# Editing an antibody against a bacterial ABM domain protein

This antibody Fv covers a mixed surface on a bacterial ABM domain-containing protein: a hydrophobic helical patch, a strand bearing adjacent arginines, and a partly polar loop. All structures and outcomes here are model predictions, not measurements.

Target: MSTRAAAIAVASTLSMLALPGSATAVESKMPFIRIAELEIDPAQLEAFKAAIAEGVEAAVRIEPKVLALYAVAERERPTHIRVFEIYADEQAYAQHIQTAHFRKFFESTLPMVVSRRLIDTVPVVLGAKP

Starting antibody: VH: QVQLQESGPGLVKPSETLSLTCTVSGFSIDGRLYHWVRQAPGKGLEWLGVILPDGDAVYNTPFTSRLTISVDTSKNQFSLKLSSVTAADTAVYYCARPDIGPLAHWGQGTLVTVSS VL: EIVLTQSPDFQSVTPKEKVTITCRASQSINKLLHWYQQKPDQSPKLLIKHASELASGIPSRFSGSGSGTDFTLTINSLEAEDAATYYCQQSQSYPLTFGQGTKLEIK

Modelled complex:
Amino acid sequence: MSTRAAAIAVASTLSMLALPGSATAVESKMPFIRIAELEIDPAQLEAFKAAIAEGVEAAVRIEPKVLALYAVAERERPTHIRVFEIYADEQAYAQHIQTAHFRKFFESTLPMVVSRRLIDTVPVVLGAKP
Amino acid sequence: QVQLQESGPGLVKPSETLSLTCTVSGFSIDGRLYHWVRQAPGKGLEWLGVILPDGDAVYNTPFTSRLTISVDTSKNQFSLKLSSVTAADTAVYYCARPDIGPLAHWGQGTLVTVSS
Amino acid sequence: EIVLTQSPDFQSVTPKEKVTITCRASQSINKLLHWYQQKPDQSPKLLIKHASELASGIPSRFSGSGSGTDFTLTINSLEAEDAATYYCQQSQSYPLTFGQGTKLEIK
Repeated sequence: MSTRAAAIAVASTLSMLALPGSATAVESKMPFIRIAELEIDPAQLEAFKAAIAEGVEAAVRIEPKVLALYAVAERERPTHIRVFEIYADEQAYAQHIQTAHFRKFFESTLPMVVSRRLIDTVPVVLGAKP
Repeated sequence: QVQLQESGPGLVKPSETLSLTCTVSGFSIDGRLYHWVRQAPGKGLEWLGVILPDGDAVYNTPFTSRLTISVDTSKNQFSLKLSSVTAADTAVYYCARPDIGPLAHWGQGTLVTVSS
Repeated sequence: EIVLTQSPDFQSVTPKEKVTITCRASQSINKLLHWYQQKPDQSPKLLIKHASELASGIPSRFSGSGSGTDFTLTINSLEAEDAATYYCQQSQSYPLTFGQGTKLEIK
């Protein structure tokens, strides 16, 4: 029993046949958006930064459905990292976590993490320059 | 001040499941990583695994088929279940929490004896 | 996984002497090596973090050094209360691993 499968099935049918210029109810893909709040062992902070930079570079280059990965450190608490993650959909996220570059990042950095909170979100607005 | 307290049965029969709970006081368990470590009598310390804040766990390789670590944030507790125990699983079991790196906070430990 | 080998396994020591315990890692762990003291029937107590940083409340007679694969715990003037078993532990990678322990006894 899966509510997610039902939502996916609803998304696709009649919008594919709309005439150009018709007002159609396009069932948009809902982006999968997550915020990670991390606290990193200070002794491993530079190693963590290098690892996440490598992982983000690889993900954005290799995975067209990873739309944004922004990792920032709090100015006053540089061991406190915030990662804003936007995937085209949940399937994109599920695929992302199975990639070799994600597994490399995850396995190498897990011992560096003091605390982690993953926050599922819904968009209010997503603005960025082209 | 963070305090951790292990609890559970001190005697478990072979082939049954060892079940322990760590109760955390002084801080919310949410968002933190918590570890289980054990020590067989007269032996050294052995890391069993860690519970991640989202409820996933990472286990030491010999235990991946028998060990489950879980968290209950509403009770400020995390738990260990070890199935199919033998006399080799007799040990003092510790729960522990890191504080900016290494494991700074340890429970008192609880002895679990596996015996007929 | 990373094996930590301590030396010696046992040492009988006189109060006020300097004591040195070593820990050797099977691969580089940079400075991610920590030391614990465990007295009989007690839980481990953190002494040294990240090879050389004293943990809160630990007397200054304890010190640590090393990087890479070779690490040392030093007790600069042994006191009777320091009779215990000492463990090193690495946090470079999971599984977390401990050395086999070094037991110090007072003569």

Numbering is sequential along each chain. Antibody residues are marked heavy or light; unmarked residues are the target's. The baseline is the best design so far.

## Design 1: heavy D30S, light S93T/Y94N

What follows when a charge and an aromatic ring go?

Result: The design scores far below the starting antibody. Heavy Asp30 had paired with Arg117, light Tyr94 lay against Leu110 and Pro111, and light Ser93 grazed Pro111. No reliable pose emerges, and either loss could matter.

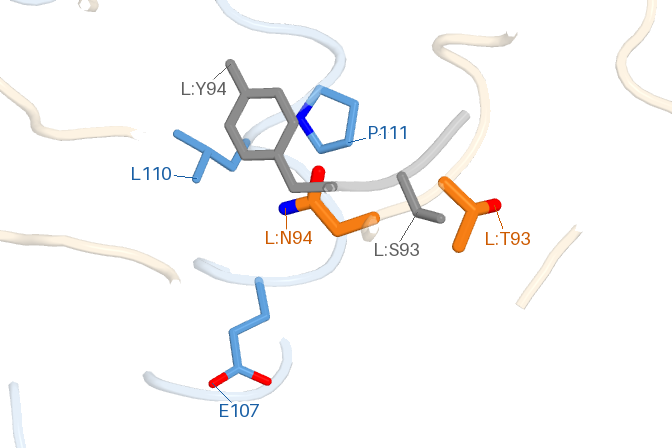
Light Y94N/S93T near Glu107, Leu110 and Pro111, with old side chains gray, new ones orange and target residues blue. Here and below, any dashes link polar atoms that lie close in one sampled model; the text follows the consensus of the predictions, so the two can differ.

## Design 2: heavy P53N/G101N, light S93V

How do two asparagines and a valine fare?

Result: They give a poorer predicted binder. Heavy Pro53 had rested on Arg116, while heavy Gly101 skimmed Asp41 and Val114. Replacing glycine might crowd the interface, but the new pose is too uncertain to tell.

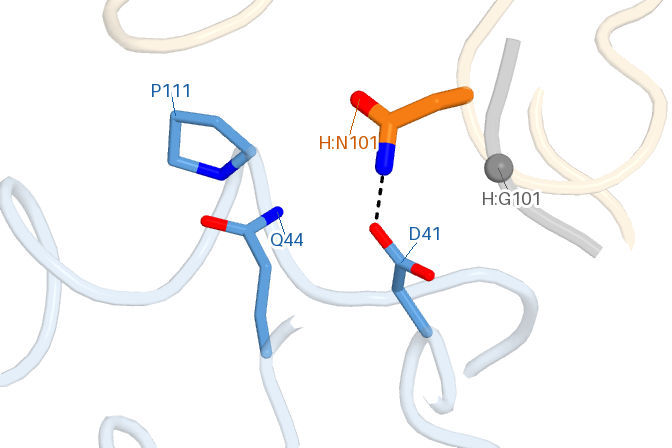
Heavy G101N with Asp41, Gln44 and Pro111.

## Design 3: light S91L

Does a larger, hydrophobic side chain matter here?

Result: The design scores about level with the baseline and is not kept. The pose shifts, yet leucine, like serine, only brushes Gln44 and Pro111.

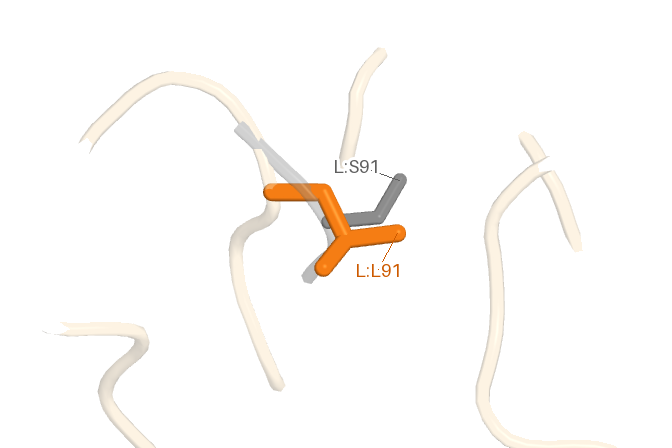
Light S91L, with no target residue close enough to draw.

## Design 4: light L32G/Y94G

What happens when two side chains are removed?

Result: Binding is far less likely, by the model, and no dependable pose appears. Light Leu32 had leaned on Gln44, and light Tyr94 on the helical patch. Glycine presumably cannot replace that packing and may loosen the loops.

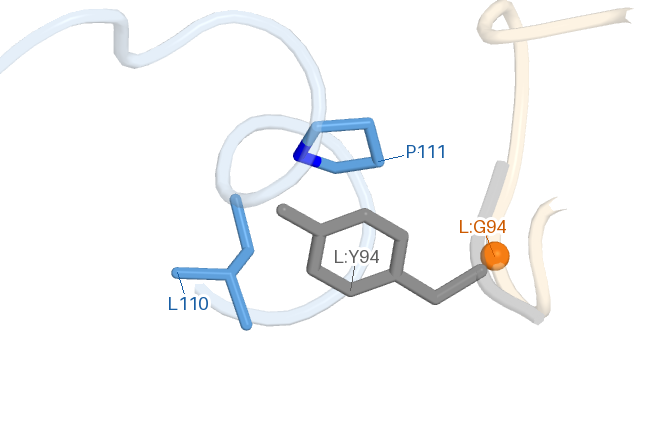
Light Y94G, overlaid on the earlier pose, with Leu110 and Pro111.

## Design 5: heavy P98K

How does lysine compare with proline in CDR-H3?

Result: This is a far better predicted binder and becomes the baseline. Proline had no steady contact; heavy Lys98 hydrogen-bonds to the backbone of Pro111 as the pose shifts. A long hydrogen-bond donor plausibly suits an exposed carbonyl at the helix end.

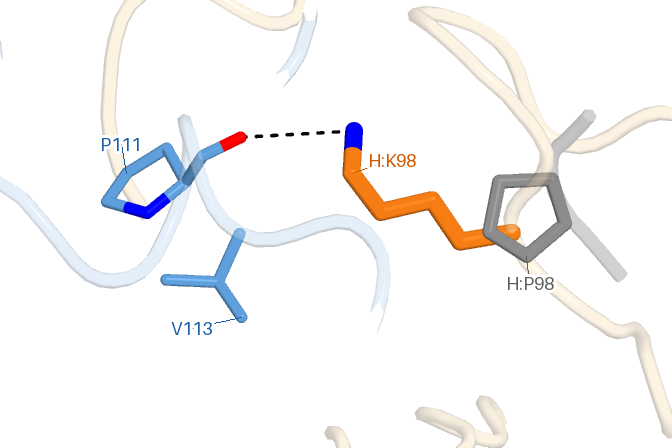
Heavy P98K with Pro111 and Val113.

## Design 6: light Q92F

What does another aromatic ring do in CDR-L3?

Result: Predicted binding hardly changes, so the baseline stays. Both side chains merely graze Gln44 and Pro111, and light His50 loses its packing against Ala43.

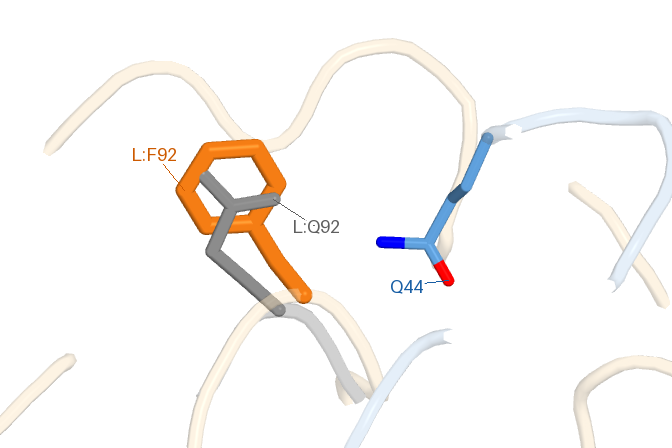
Light Q92F beside Gln44.

## Design 7: heavy A57T/A104G

Does replacing two alanines make a difference?

Result: The pair scores above the baseline and is carried forward. Neither position steadily touches the target before or after, so contacts do not explain the gain.

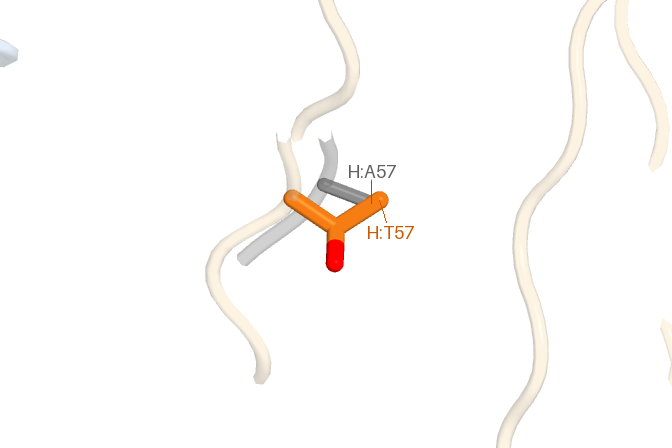
Heavy A57T, with no target residue in drawing range.

## Design 8: heavy L52E/D54E, light Y94T

What comes of two glutamates and a threonine?

Result: The design roughly ties the baseline and is set aside. Heavy Glu52 keeps leucine's Leu110 contact, reaches Phe106 and forms a salt bridge with Arg116. Heavy position 54 switches from Arg116 to Arg34, and heavy Asp56 loses its Arg116 bridge. Light Thr94 retains only Pro111, but heavy Leu33 and heavy Val50 now cover Leu110, perhaps compensating.

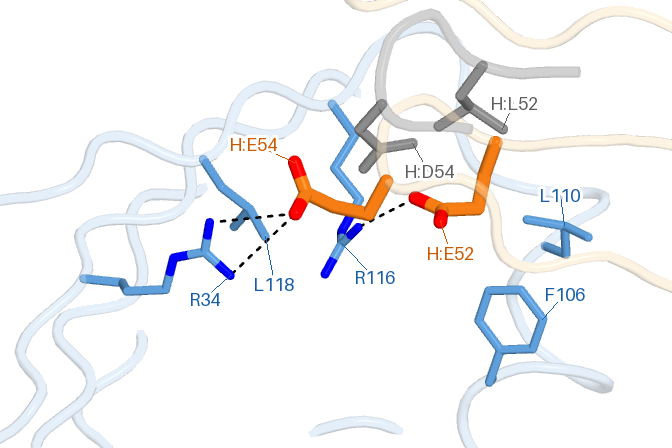
Heavy D54E/L52E with Arg34, Phe106, Leu110, Arg116 and Leu118.

## Design 9: heavy L33Y/D56M, light S91I

How does the interface take three bulkier residues?

Result: The model makes this design far less likely to bind. Heavy Tyr33 gains packing on Leu110 and Val113, while light Ile91 stays peripheral. Heavy Met56 trades the Arg116 salt bridge for Phe106 contact, and heavy Gly101 loses its backbone hydrogen bond to Asp41. The polar losses may outweigh the added packing.

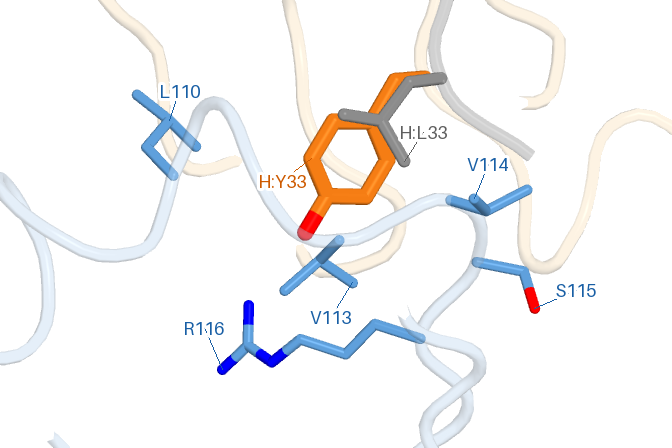
Heavy L33Y with Leu110 and Val113 through Arg116.

## Design 10: heavy P53S

What if serine replaces the CDR-H2 proline?

Result: A better predicted binder emerges as the new baseline. Heavy Ser53 brushes Arg116, where proline no longer had steady contact, and heavy Lys98 gains packing against Val113. Extra backbone freedom may help the loop settle.

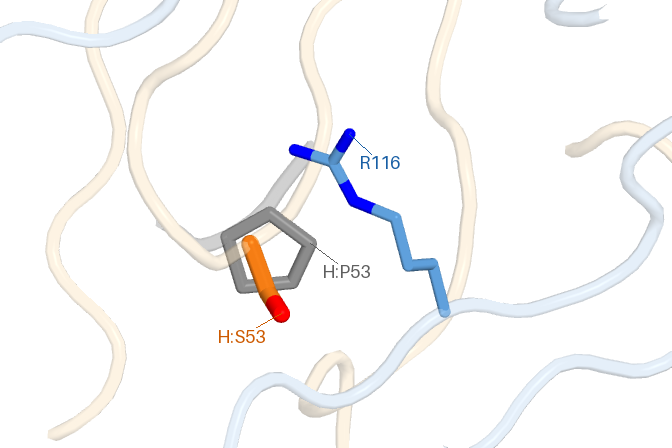
Heavy P53S near Arg116, with the old binder overlaid on the new pose.

## Design 11: heavy R32L/D56Q, light S91L

What is the effect of removing two charges alongside the light leucine?

Result: The design scores below the baseline. Heavy Gln56 meets Phe106 instead of pairing with Arg116, and heavy Ile100 loses Pro42; either could be costly. Heavy position 32 remains marginal, while light Leu91 now rests on Pro111.

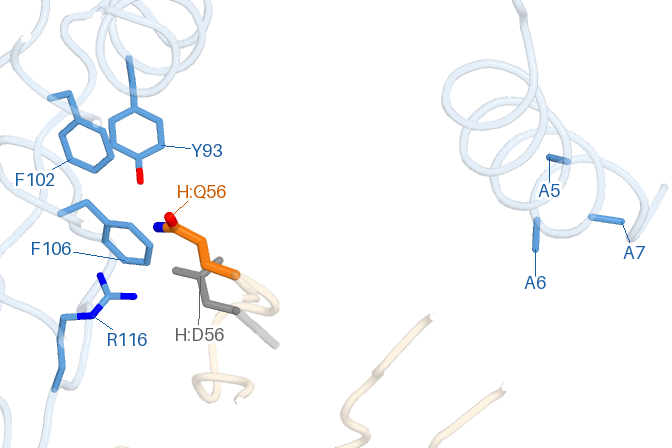
Heavy D56Q with target residues including Phe102, Phe106 and Arg116.

## Design 12: heavy T57W/I100L, light Y94T

How does redistributing hydrophobic bulk play out?

Result: It yields a far poorer predicted binder. Heavy Leu100 keeps Pro42 and Val114 but lacks isoleucine's Asp41 contact, and light Thr94 gives up Leu110, although heavy Val58 reaches it. Heavy Trp57 finds no steady partner. A looser fit is a possible cause.

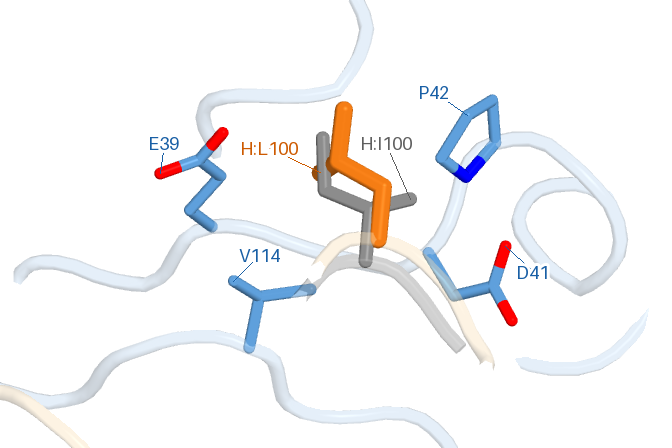
Heavy I100L with Glu39, Asp41, Pro42 and Val114.

## Design 13: heavy D54S/I100L, light Y94I

And that same leucine with different companions?

Result: This combination scores far below the baseline. Heavy Ser54 reduces the Arg116 salt bridge to a hydrogen bond and leaves Leu118. Heavy Leu100 retains only Val114, and light Ile94 only Pro111. All three may contribute.

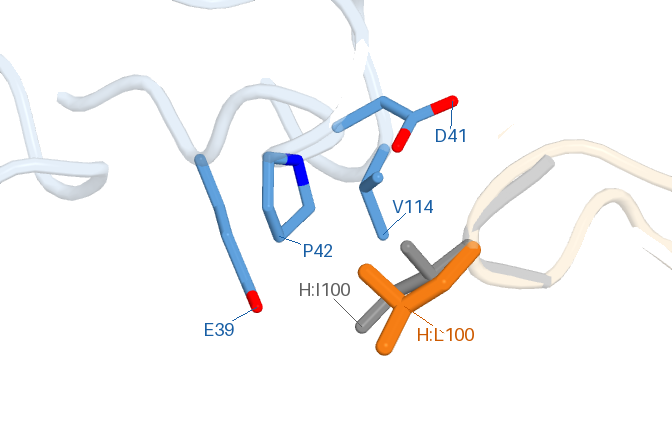
Heavy I100L beside Glu39, Asp41, Pro42 and Val114.

## Design 14: heavy G31Q

What happens when this CDR-H1 glycine acquires a side chain?

Result: By the model, binding becomes less likely. The backbone hydrogen bond to Arg116 survives, but heavy Gln31 lies against Arg117, which loses its salt bridge with heavy Asp30. Glutamine appears to displace a more useful partner.

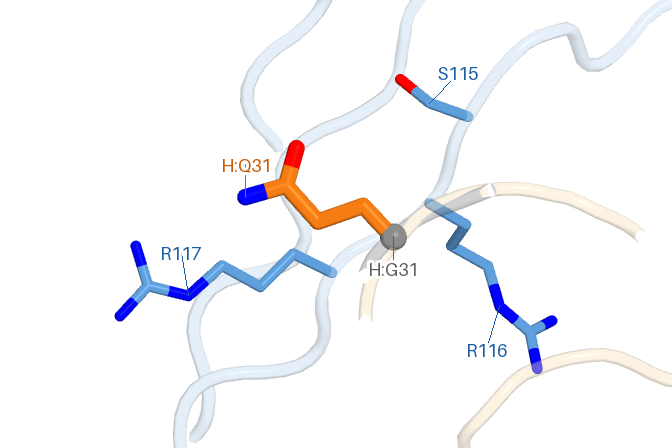
Heavy G31Q with Ser115, Arg116 and Arg117.

## Design 15: heavy D54E/D99E, light K31I

How do two longer acids and an isoleucine compare?

Result: The design scores above the baseline and replaces it. Heavy Glu54 keeps the Arg116 bridge and Leu118 packing, adding a hydrogen bond to the Leu118 backbone, probably through greater reach. Light Ile31 meets Ala43, where lysine had no steady contact. Heavy position 99 still only skims Val114. No single edit can be credited.

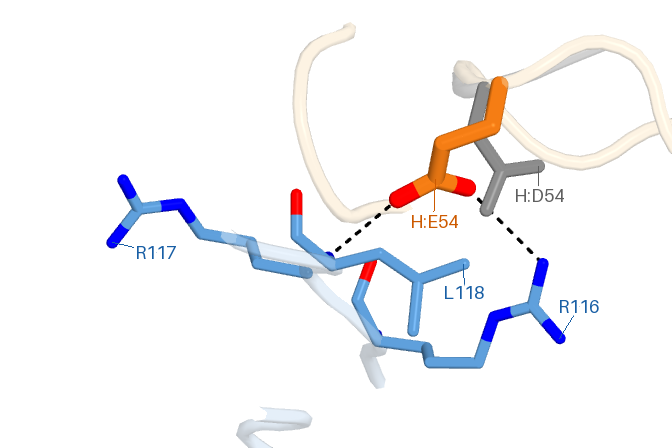
Heavy D54E with Arg116, Arg117 and Leu118.

## What this target wants

Design 15 is the best overall, a far better predicted binder than the start, with a confidently modelled interface. It carries heavy P53S/D54E/A57T/P98K/D99E/A104G and light K31I.

Final antibody: VH: QVQLQESGPGLVKPSETLSLTCTVSGFSIDGRLYHWVRQAPGKGLEWLGVILSEGDTVYNTPFTSRLTISVDTSKNQFSLKLSSVTAADTAVYYCARKEIGPLGHWGQGTLVTVSS VL: EIVLTQSPDFQSVTPKEKVTITCRASQSINILLHWYQQKPDQSPKLLIKHASELASGIPSRFSGSGSGTDFTLTINSLEAEDAATYYCQQSQSYPLTFGQGTKLEIK

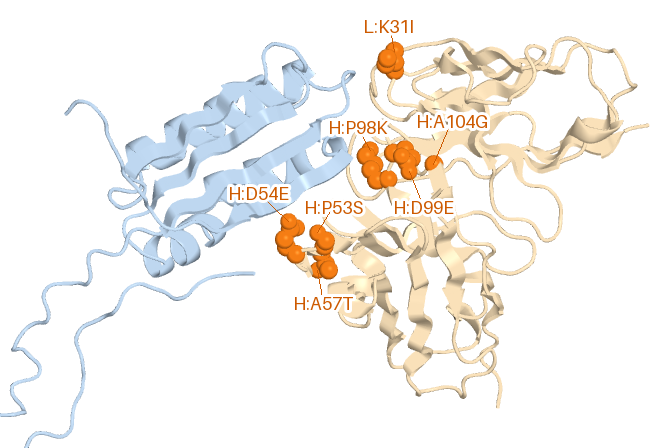
The final complex, with the target pale blue, the binder pale orange and edited side chains as orange spheres.

Along the arginine strand, the predictions favor acids: heavy Asp30 for Arg117, and heavy Glu54 and heavy Asp56 for Arg116. Nearby, they prefer heavy Gly31 to glutamine and heavy Ser53 to proline.

At the helix, they favor heavy Lys98 as a donor to the Pro111 backbone, the clearest single gain, with hydrophobic cover from heavy Leu33, heavy Leu52 and light Tyr94. The Asp41–Gln44 loop takes packing from heavy Ile100, light Ile31 and light Leu32, plus hydrogen bonds from heavy Gly101 and light His50.

The predictions discourage neutralizing those acids, swapping heavy Ile100 for leucine, or shrinking light Tyr94. These warnings come from combined edits, however, and one design loses the tyrosine with little net change.